Engineer: The target is a bacterial L-rhamnose mutarotase: MQRYGMTLMLKDDDEIVERYKEYHRKAWPEVVSRLRENGIMEMRIYLLGRRMFMYMEAVDGFSPERDFPKLAQDSRYREWDELMRTHQERAPEAKPEDWWAPMEEVFDLSSQ

The starting design is an 85-residue minibinder: NEFTKELRKEIFRLGDEGELDDEQIAEIEKLVEKAEEADFSASQLDKFIPAAMEFVIMVGDENPEVARLKRRLLAIIERKKAALQ

A model of the two together, with the target as the first chain:
């Protein structure tokens, strides 16, 4: 089980924030399918103000650098990703090749 | 801004029906014309882009007039970006 925490911002506009939430109440079925096919077992996105936190679980052997780009092979996923990016701001902490900034896990109860 | 709110409102009214009627197309064309002529601040462009791309990506374009509106919205984005540099 591979676990990830990532962060990103939404643009500073109440209508943009609300519309982003509406899209995620019922995400496009094609996008959901591509995420699952790519080895993503669980994904939850939380929002405070305009800051997002994404928690993700993926299959053993999952590699974000190798496997996230595979999603872009699907045209419907590319459309979704482009639309979501128009509501988002590039995370200031992200590397040039990344959009969501990875976060350090600092506590795991199950390892206690 | 006002254009962004009006465009999103028209897209939202589409709901599950999926096609624009002639009156909706004419109203959106007026909004596109205003946007072509307007000077955008960086902040205004930032808010325009999500609304424009929502139309471009989500609205069906078997109607050639809709396809043309999509091309005009994309051109607006590129021109306004260039104007702000």
């Amino acid at each position: 089980m591979q676990r990830y925490g990532m962060t990103l911002m939404l643009k500073d506009d109440d209508e943009i924030v609300e519309r982003y939430k509406e899209y995620h109440r019922k995400a496009w079925p094609e996008v959901v399918s591509r995420l699952r096919e790519n080895g993503i077992m669980e994904m939850r996105i939380y929002l405070l103000g305009r800051r997002m936190f994404m928690y993700m679980e993926a299959v053993d052997g999952f590699s974000p650098e190798r496997d996230f780009p595979k999603l872009a092979q699907d045209s419907r996923y590319r459309e979704w990703d482009e639309l979501m990016r128009t509501h988002q701001e590039r995370a200031p902490e992200a590397k040039p090749e990344d959009w969501w900034a990875p976060m350090e896990e600092v506590f795991d109860l199950s390892s206690q | 801004n006002e254009f962004t709110k009006e465009l999103r409102k028209e897209i939202f009214r589409l709901g599950d029906e999926g096609e624009l009627d002639d009156e909706q197309i004419a109203e959106i064309e007026k909004l596109v014309e205003k946007a072509e002529e307007a000077d955008f601040s960086a902040s205004q462009l930032d808010k325009f882009i999500p609304a424009a791309m929502e139309f471009v990506i989500m609205v069906g374009d078997e109607n050639p007039e809709v396809a043309r509106l999509k091309r005009r919205l994309l051109a607006i984005i590129e021109r306004k970006k260039a104007a702000l540099q």

How does it sit on the target?

Analyst: Every structure and outcome here is a computational prediction, not an assay result. The binder leans mainly on helix 3. At one end, its Asp46 and Lys47 form salt bridges with target Lys11 and Asp13. In the middle, its Pro50 rests against target Ile16, Thr86 and His87. Further along, its Glu54 meets target Arg19 and Tyr23, and its Ile57 lies against target Trp28, Glu79 and Leu83. Binder helix 1 adds contacts through Lys5 and Arg8.

Engineer: If we swap Pro50Thr and Ile57Ala into the binder, does it hold on any differently?

Analyst: Yes, it is predicted to lose much of its hold, and has no reliable pose. Both mutations alter the packing face of helix 3. Alanine probably falls short of target Trp28 and Leu83, which isoleucine covers, but the two effects cannot be separated.

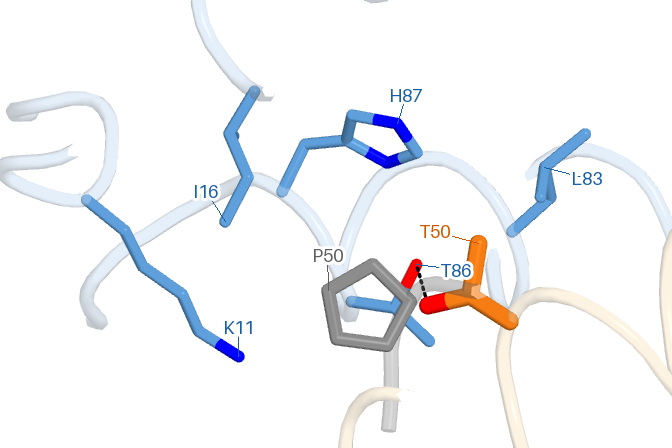
Pro50Thr, with the old side chain gray and the new one orange, beside target Lys11, Ile16, Leu83, Thr86 and His87 in blue. Dashes in these pictures mark polar contacts in a single prediction; a bond that most other predictions lack is treated as absent in the text.

Engineer: Is the Ile49Phe and Glu54Leu variant a stronger binder?

Analyst: No, it is predicted to be far weaker, with no dependable placement. Leucine cannot keep glutamate's salt bridge to target Arg19 or its hydrogen bond to target Tyr23. Phenylalanine also adds bulk where binder Ile49 touches target Thr86.

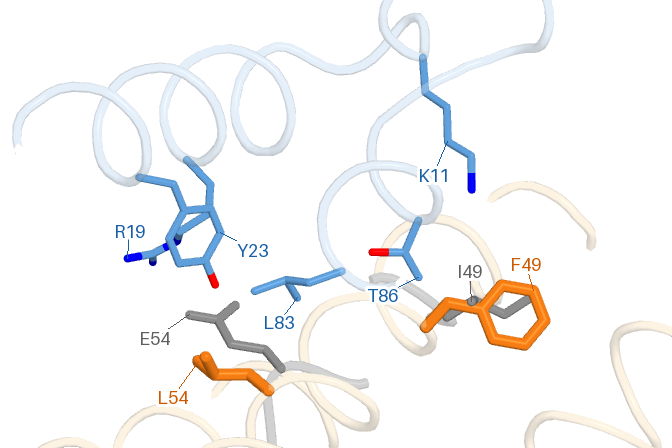
Glu54Leu and Ile49Phe near target Lys11, Arg19, Tyr23, Leu83 and Thr86.

Engineer: Does binding get worse or better with Arg8Gly and Ile57Glu?

Analyst: Much worse, the prediction says, and no clear pose emerges. Glycine removes the side chain that hydrogen-bonds to target His87 and may loosen helix 1. Glutamate brings a charge toward the target's hydrophobic Trp28 and Leu83 and acidic Glu79, probably a poor match.

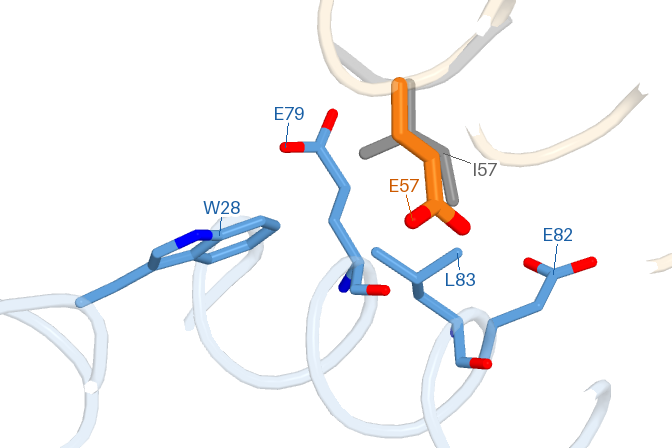
Ile57Glu, laid onto the earlier design's pose, with target Trp28, Glu79, Glu82 and Leu83.

Engineer: Do Ile49Thr and Met58Leu change the binder's hold?

Analyst: Not really; the computed hold is about the same. Threonine still touches target Thr86, while leucine lies against target Trp28 in place of methionine's contact with target Tyr23. Binder Met53 also picks up target Glu82. Both mutated sites seem to tolerate modest changes, but neither mutation is kept.

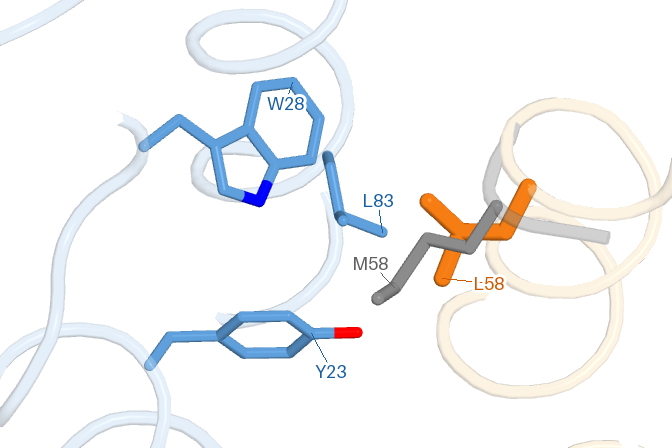
Met58Leu with target Tyr23, Trp28 and Leu83.

Engineer: Do Pro50Ser and Ile57Ser make a stronger binder?

Analyst: No, a far weaker one in the model, without a trustworthy pose. Small, polar serines offer little surface to replace proline against target Ile16 or isoleucine against target Trp28 and Leu83, so lost packing is a plausible cause.

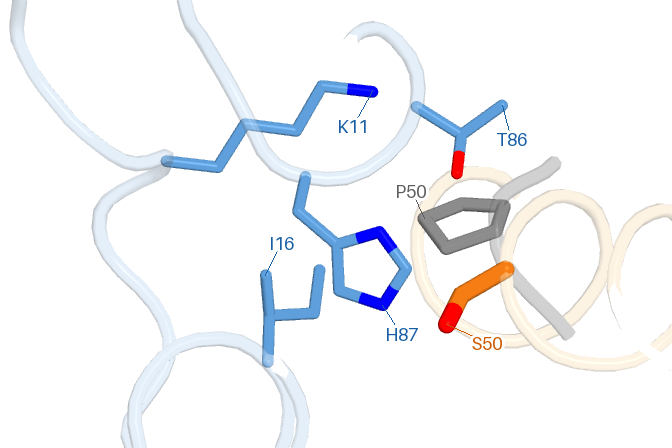
Pro50Ser beside target Lys11, Ile16, Thr86 and His87.

Engineer: Is binding worse or better with Asp46Tyr and Pro50Leu?

Analyst: It is expected to be much worse, and the placement is uncertain. Tyrosine gives up the charge that pairs with target Lys11, and leucine may be too bulky for proline's spot among target Ile16, Thr86 and His87.

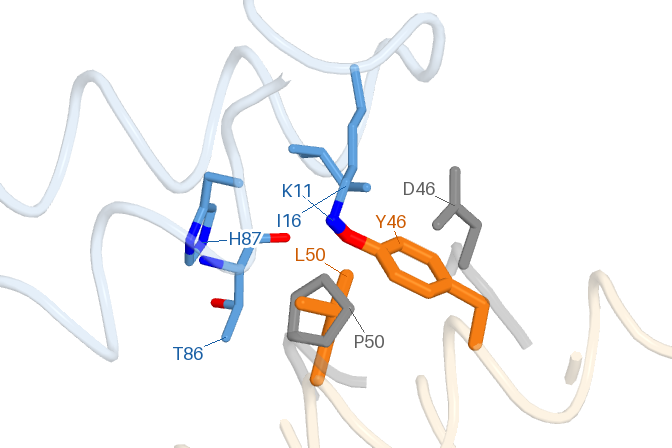
Pro50Leu and Asp46Tyr with target Lys11, Ile16, Thr86 and His87.

Engineer: With Arg8Glu and Lys47Glu swapped in, does it hold differently?

Analyst: Yes, its predicted hold drops sharply, leaving no settled pose. Binder Arg8 sits near the like-charged target Arg19, so reversing it might seem helpful, but it also hydrogen-bonds to target His87. Lys47Glu, meanwhile, would turn a salt bridge with target Asp13 into repulsion.

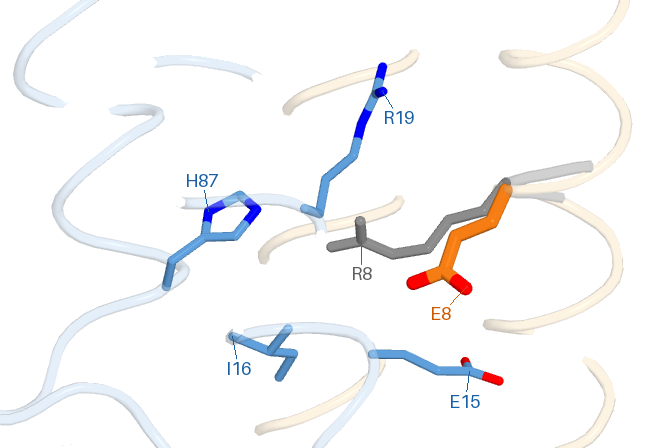
Arg8Glu, overlaid on the earlier design's pose, with target Glu15, Ile16, Arg19 and His87.

Engineer: Is the Pro50Thr and Glu54Leu variant stronger?

Analyst: No, it is modelled as far weaker, and its contacts cannot be read reliably. Threonine replaces proline beside target Thr86, while leucine forfeits the polar bonds to target Arg19 and Tyr23, perhaps without enough packing in return.

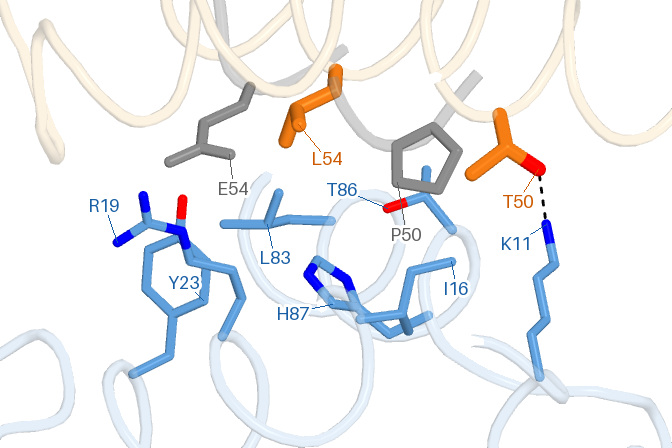
Pro50Thr and Glu54Leu among target Lys11, Ile16, Arg19, Tyr23, Leu83, Thr86 and His87.

Engineer: Which way does binding go with Pro50Lys and Ile77Val?

Analyst: Much worse, by prediction, with no convincing pose. Binder Ile77, in helix 4, has no steady target contact, so suspicion falls on the long, positive lysine near target Ile16 and Lys11. An effect of valine on the binder's fold remains possible.

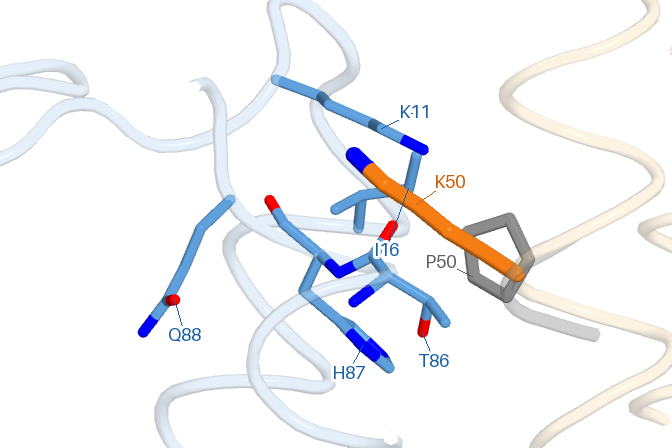
Pro50Lys, laid onto the earlier design's pose, with target Lys11, Ile16, Thr86, His87 and Gln88.

Engineer: If we use Pro50His and Glu54Arg, does the hold change?

Analyst: Yes, the computed hold is far poorer, and the binder finds no definite position. Histidine may crowd proline's site against target Thr86 and His87, and arginine puts a positive charge where glutamate pairs with target Arg19.

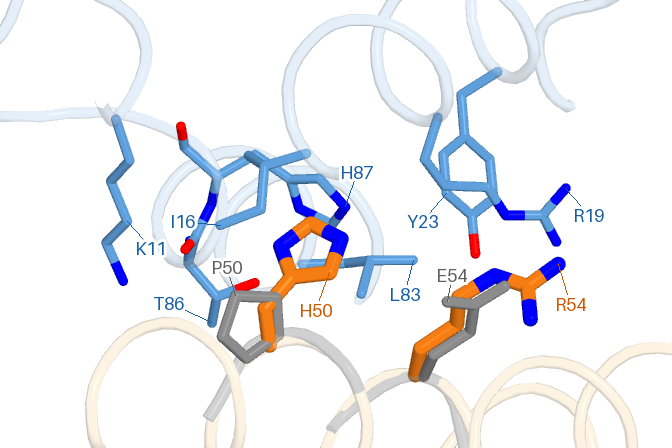
Pro50His and Glu54Arg, overlaid on the earlier design's pose, with target Lys11, Ile16, Arg19, Tyr23, Leu83, Thr86 and His87.

Engineer: Is the binder stronger with Arg8Ser and Met53His?

Analyst: No, it is predicted to be much weaker, with its pose unresolved. Serine is probably too short to reach target His87 as arginine does, and a rigid histidine may fit against target Thr86 less well than flexible methionine.

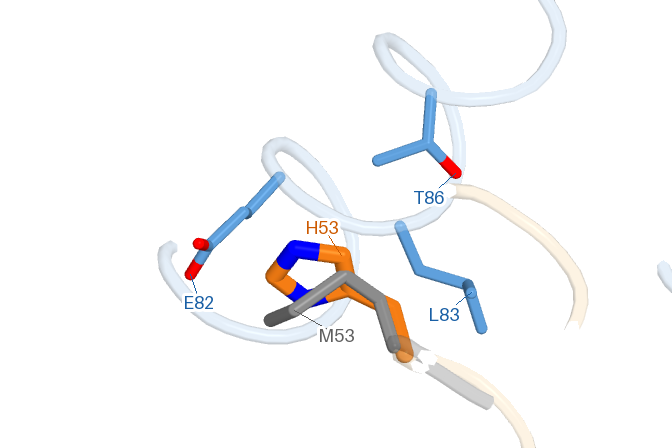
Met53His near target Glu82, Leu83 and Thr86.

Engineer: Do Asp46Glu and Met58Leu make binding worse or better?

Analyst: Most likely neither, according to the model. Glutamate preserves the salt bridge and backbone hydrogen bond with target Lys11, suggesting that either acid serves. Leucine again trades target Tyr23 for Trp28, and binder Lys5 leaves target Glu15. The starting design remains the best design so far.

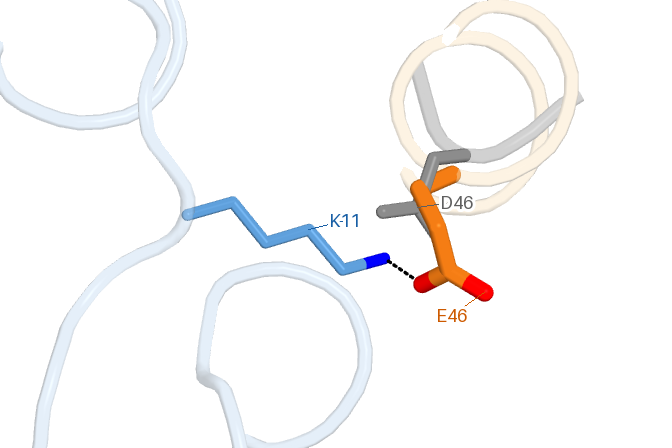
Asp46Glu beside target Lys11.

Engineer: Does the Lys5Asn and Asp46Tyr variant hold on any differently?

Analyst: Yes, it is expected to lose hold. Asparagine only grazes target Glu15, where lysine rests against it. Tyrosine still touches target Lys11 and adds hydrogen bonds to target Glu89 and the backbone of target Asp12. These apparently fail to offset the losses, which include the salt bridge and backbone hydrogen bond to target Lys11.

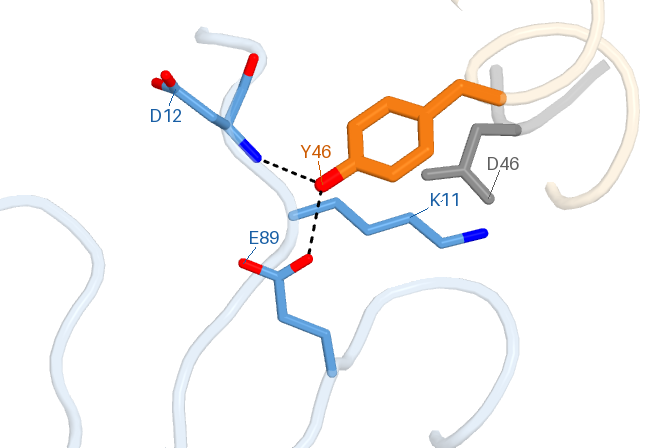
Asp46Tyr with target Lys11, Asp12 and Glu89.

Engineer: Is the Pro50Thr and Glu54Tyr variant a stronger binder?

Analyst: Yes, it is predicted to be far stronger, and becomes the best design so far. Threonine keeps proline's packing against target Ile16, Thr86 and His87, and adds hydrogen bonds to target Lys11 and the backbone of target Thr86. Tyrosine gives up glutamate's polar bonds but lays its ring against target Tyr23 and Leu83.

In helix 1, binder Phe12 now meets target Glu15 and Ile16, and binder Asp16 forms a salt bridge with target Arg19. Binder Lys5, Ile49 and Met58 lose their respective contacts with target Glu15, Thr86 and Tyr23. Since Pro50Thr fares badly alongside Glu54Leu, tyrosine clearly suits this pairing better than leucine, though threonine's own share is unknown.

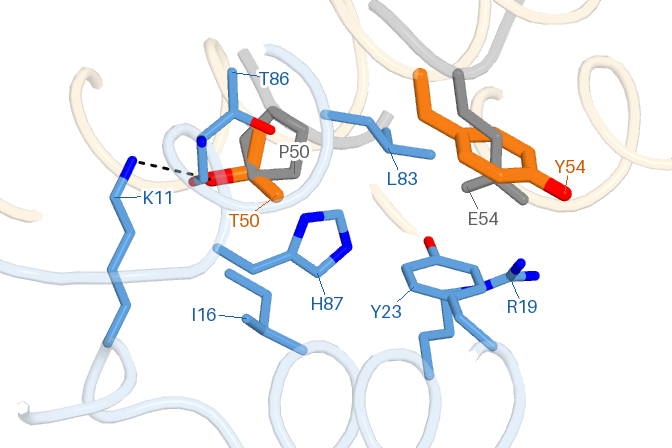
Pro50Thr and Glu54Tyr among target Lys11, Ile16, Arg19, Tyr23, Leu83, Thr86 and His87.

Engineer: Carrying those forward, does binding get worse or better with Ile49Asp and Met53Arg?

Analyst: Better, the model indicates, making this the best design so far. Arginine keeps methionine's contact with target Thr86 and adds a salt bridge to target Glu82. Aspartate only brushes target Thr86, from a position that has no steady contact beforehand, so arginine is the likelier contributor, though it is not tested alone. Binder Tyr54 also gains a hydrogen bond to target Arg19, binder Ile57 takes over from Met58 against target Trp28, and binder Asp46 is no longer close to the like-charged target Glu89.

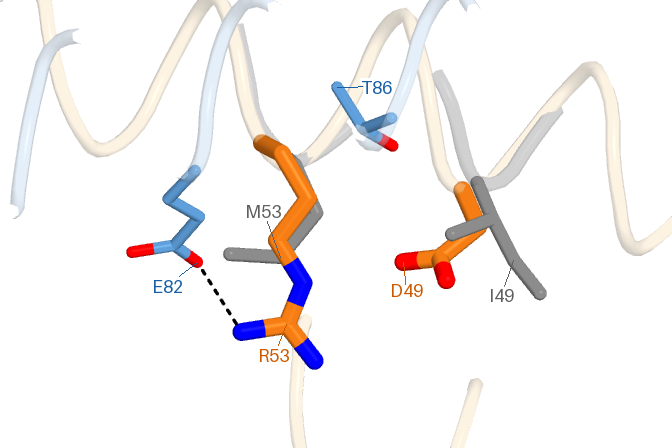
Met53Arg and Ile49Asp with target Glu82 and Thr86.

Engineer: If we add Asp16Tyr and Ile57Trp to that design, does it hold differently?

Analyst: Yes, it loses much of its predicted hold and lacks a reliable pose. Tyrosine removes the salt bridge to target Arg19. Tryptophan is hydrophobic, but may be too large for isoleucine's place against target Trp28, Glu82 and Leu83.

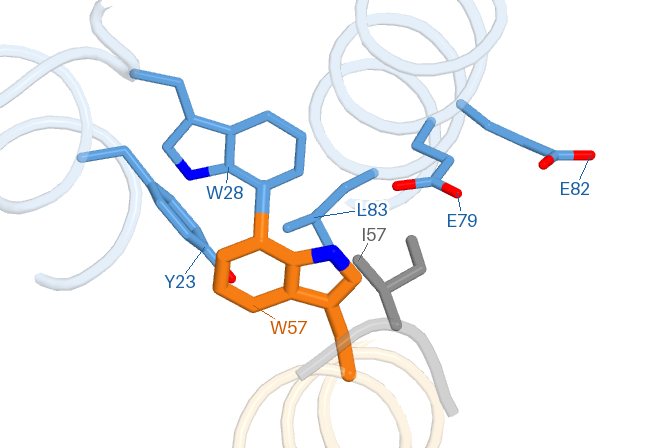
Ile57Trp near target Tyr23, Trp28, Glu79, Glu82 and Leu83.

Engineer: Do Phe12Glu and Asp46Glu give a stronger binder?

Analyst: No, it is computed to be far weaker, with no clear placement. Asp46Glu is tolerated in an earlier variant, which points toward Phe12Glu. That replaces a ring lying across target Glu15, Ile16 and Arg19 with an acid that target Glu15 may repel.

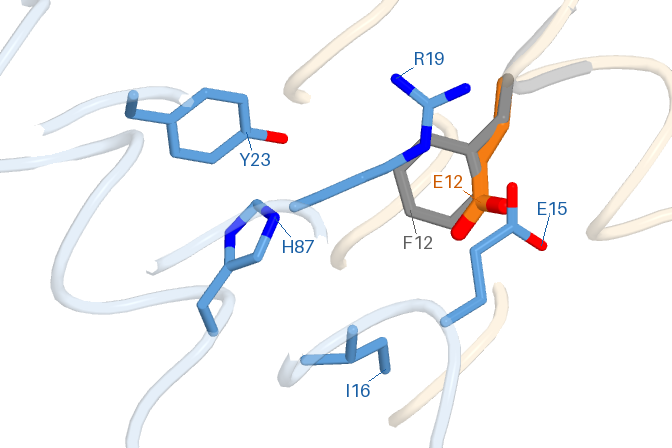
Phe12Glu, laid onto the earlier design's pose, with target Glu15, Ile16, Arg19, Tyr23 and His87.

Engineer: Is binding worse or better with Lys47Asn and Ile57Asp?

Analyst: Much worse in the prediction, and the pose is uncertain. Binder Lys47 hydrogen-bonds to the backbone of target Asp12 and lies along target Asp13 and Ile16, a reach asparagine probably lacks. Aspartate puts a charge where isoleucine meets target Trp28, Leu83 and the acidic Glu82.

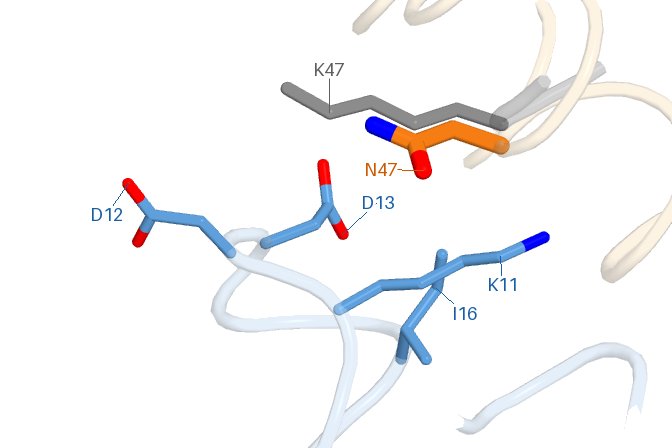
Lys47Asn beside target Lys11, Asp12, Asp13 and Ile16.

Engineer: Does swapping in Lys47His and Arg53His alter the hold?

Analyst: Yes, the modelled hold weakens, so neither is kept. Binder His47 touches target Lys11, Asp13 and Ile16 but loses the bond to the target's Asp12 backbone. Binder His53 keeps target Thr86 but loses the salt bridge to target Glu82. Binder Phe12 also leaves target Ile16, and binder Tyr54 no longer bonds to target Arg19. Packing alone seems not to replace those polar links.

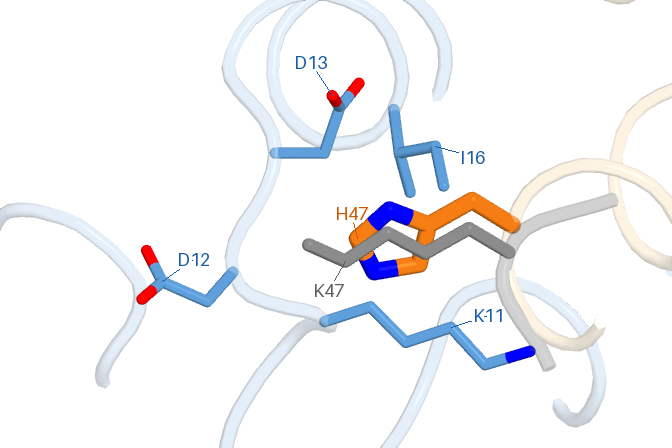
Lys47His beside target Lys11, Asp12, Asp13 and Ile16.

Engineer: Which design is best overall?

Analyst: The one carrying Ile49Asp, Pro50Thr, Met53Arg and Glu54Tyr. It is predicted to bind far better than the start, with a confidently modelled interface. Its sequence is: NEFTKELRKEIFRLGDEGELDDEQIAEIEKLVEKAEEADFSASQLDKFDTAARYFVIMVGDENPEVARLKRRLLAIIERKKAALQ

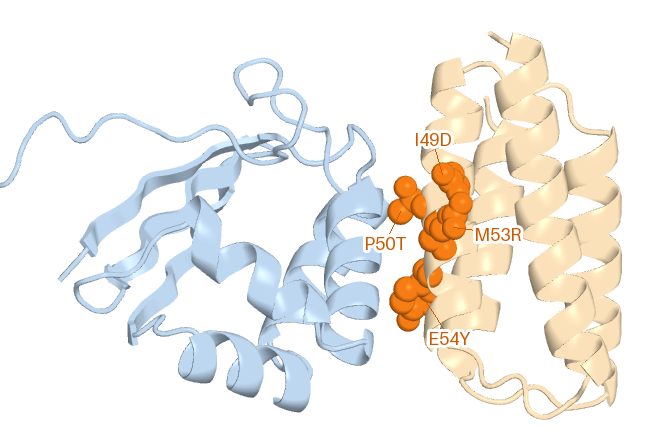
The whole final complex, with the target pale blue, the binder pale orange and side chains that differ from the start as orange spheres.

Engineer: What does this target want from a binder?

Analyst: The predictions favor a helix with snug packing supported by polar links. On the binder, that means threonine at 50 to fit and hydrogen-bond beside target Thr86, together with tyrosine at 54 against target Tyr23 and Leu83, and a medium-sized hydrophobic residue such as isoleucine at 57 against target Trp28. Around these, they favor an acid at 46 for target Lys11, lysine at 47 for the target's Asp12 and Asp13 loop, and arginine at 53 for target Glu82. From binder helix 1, Phe12 covers target Ile16, Asp16 pairs with target Arg19, and Arg8 now pairs with target Asp13. Binder positions 49 and 58 appear more forgiving.

The predictions disfavor bulky residues at binder position 50, leucine or arginine at 54, tiny, acidic or oversized residues at 57, an acid at 12, and removing the charged partners just named. Because the mutations all come in pairs, each of these single-position preferences remains an inference.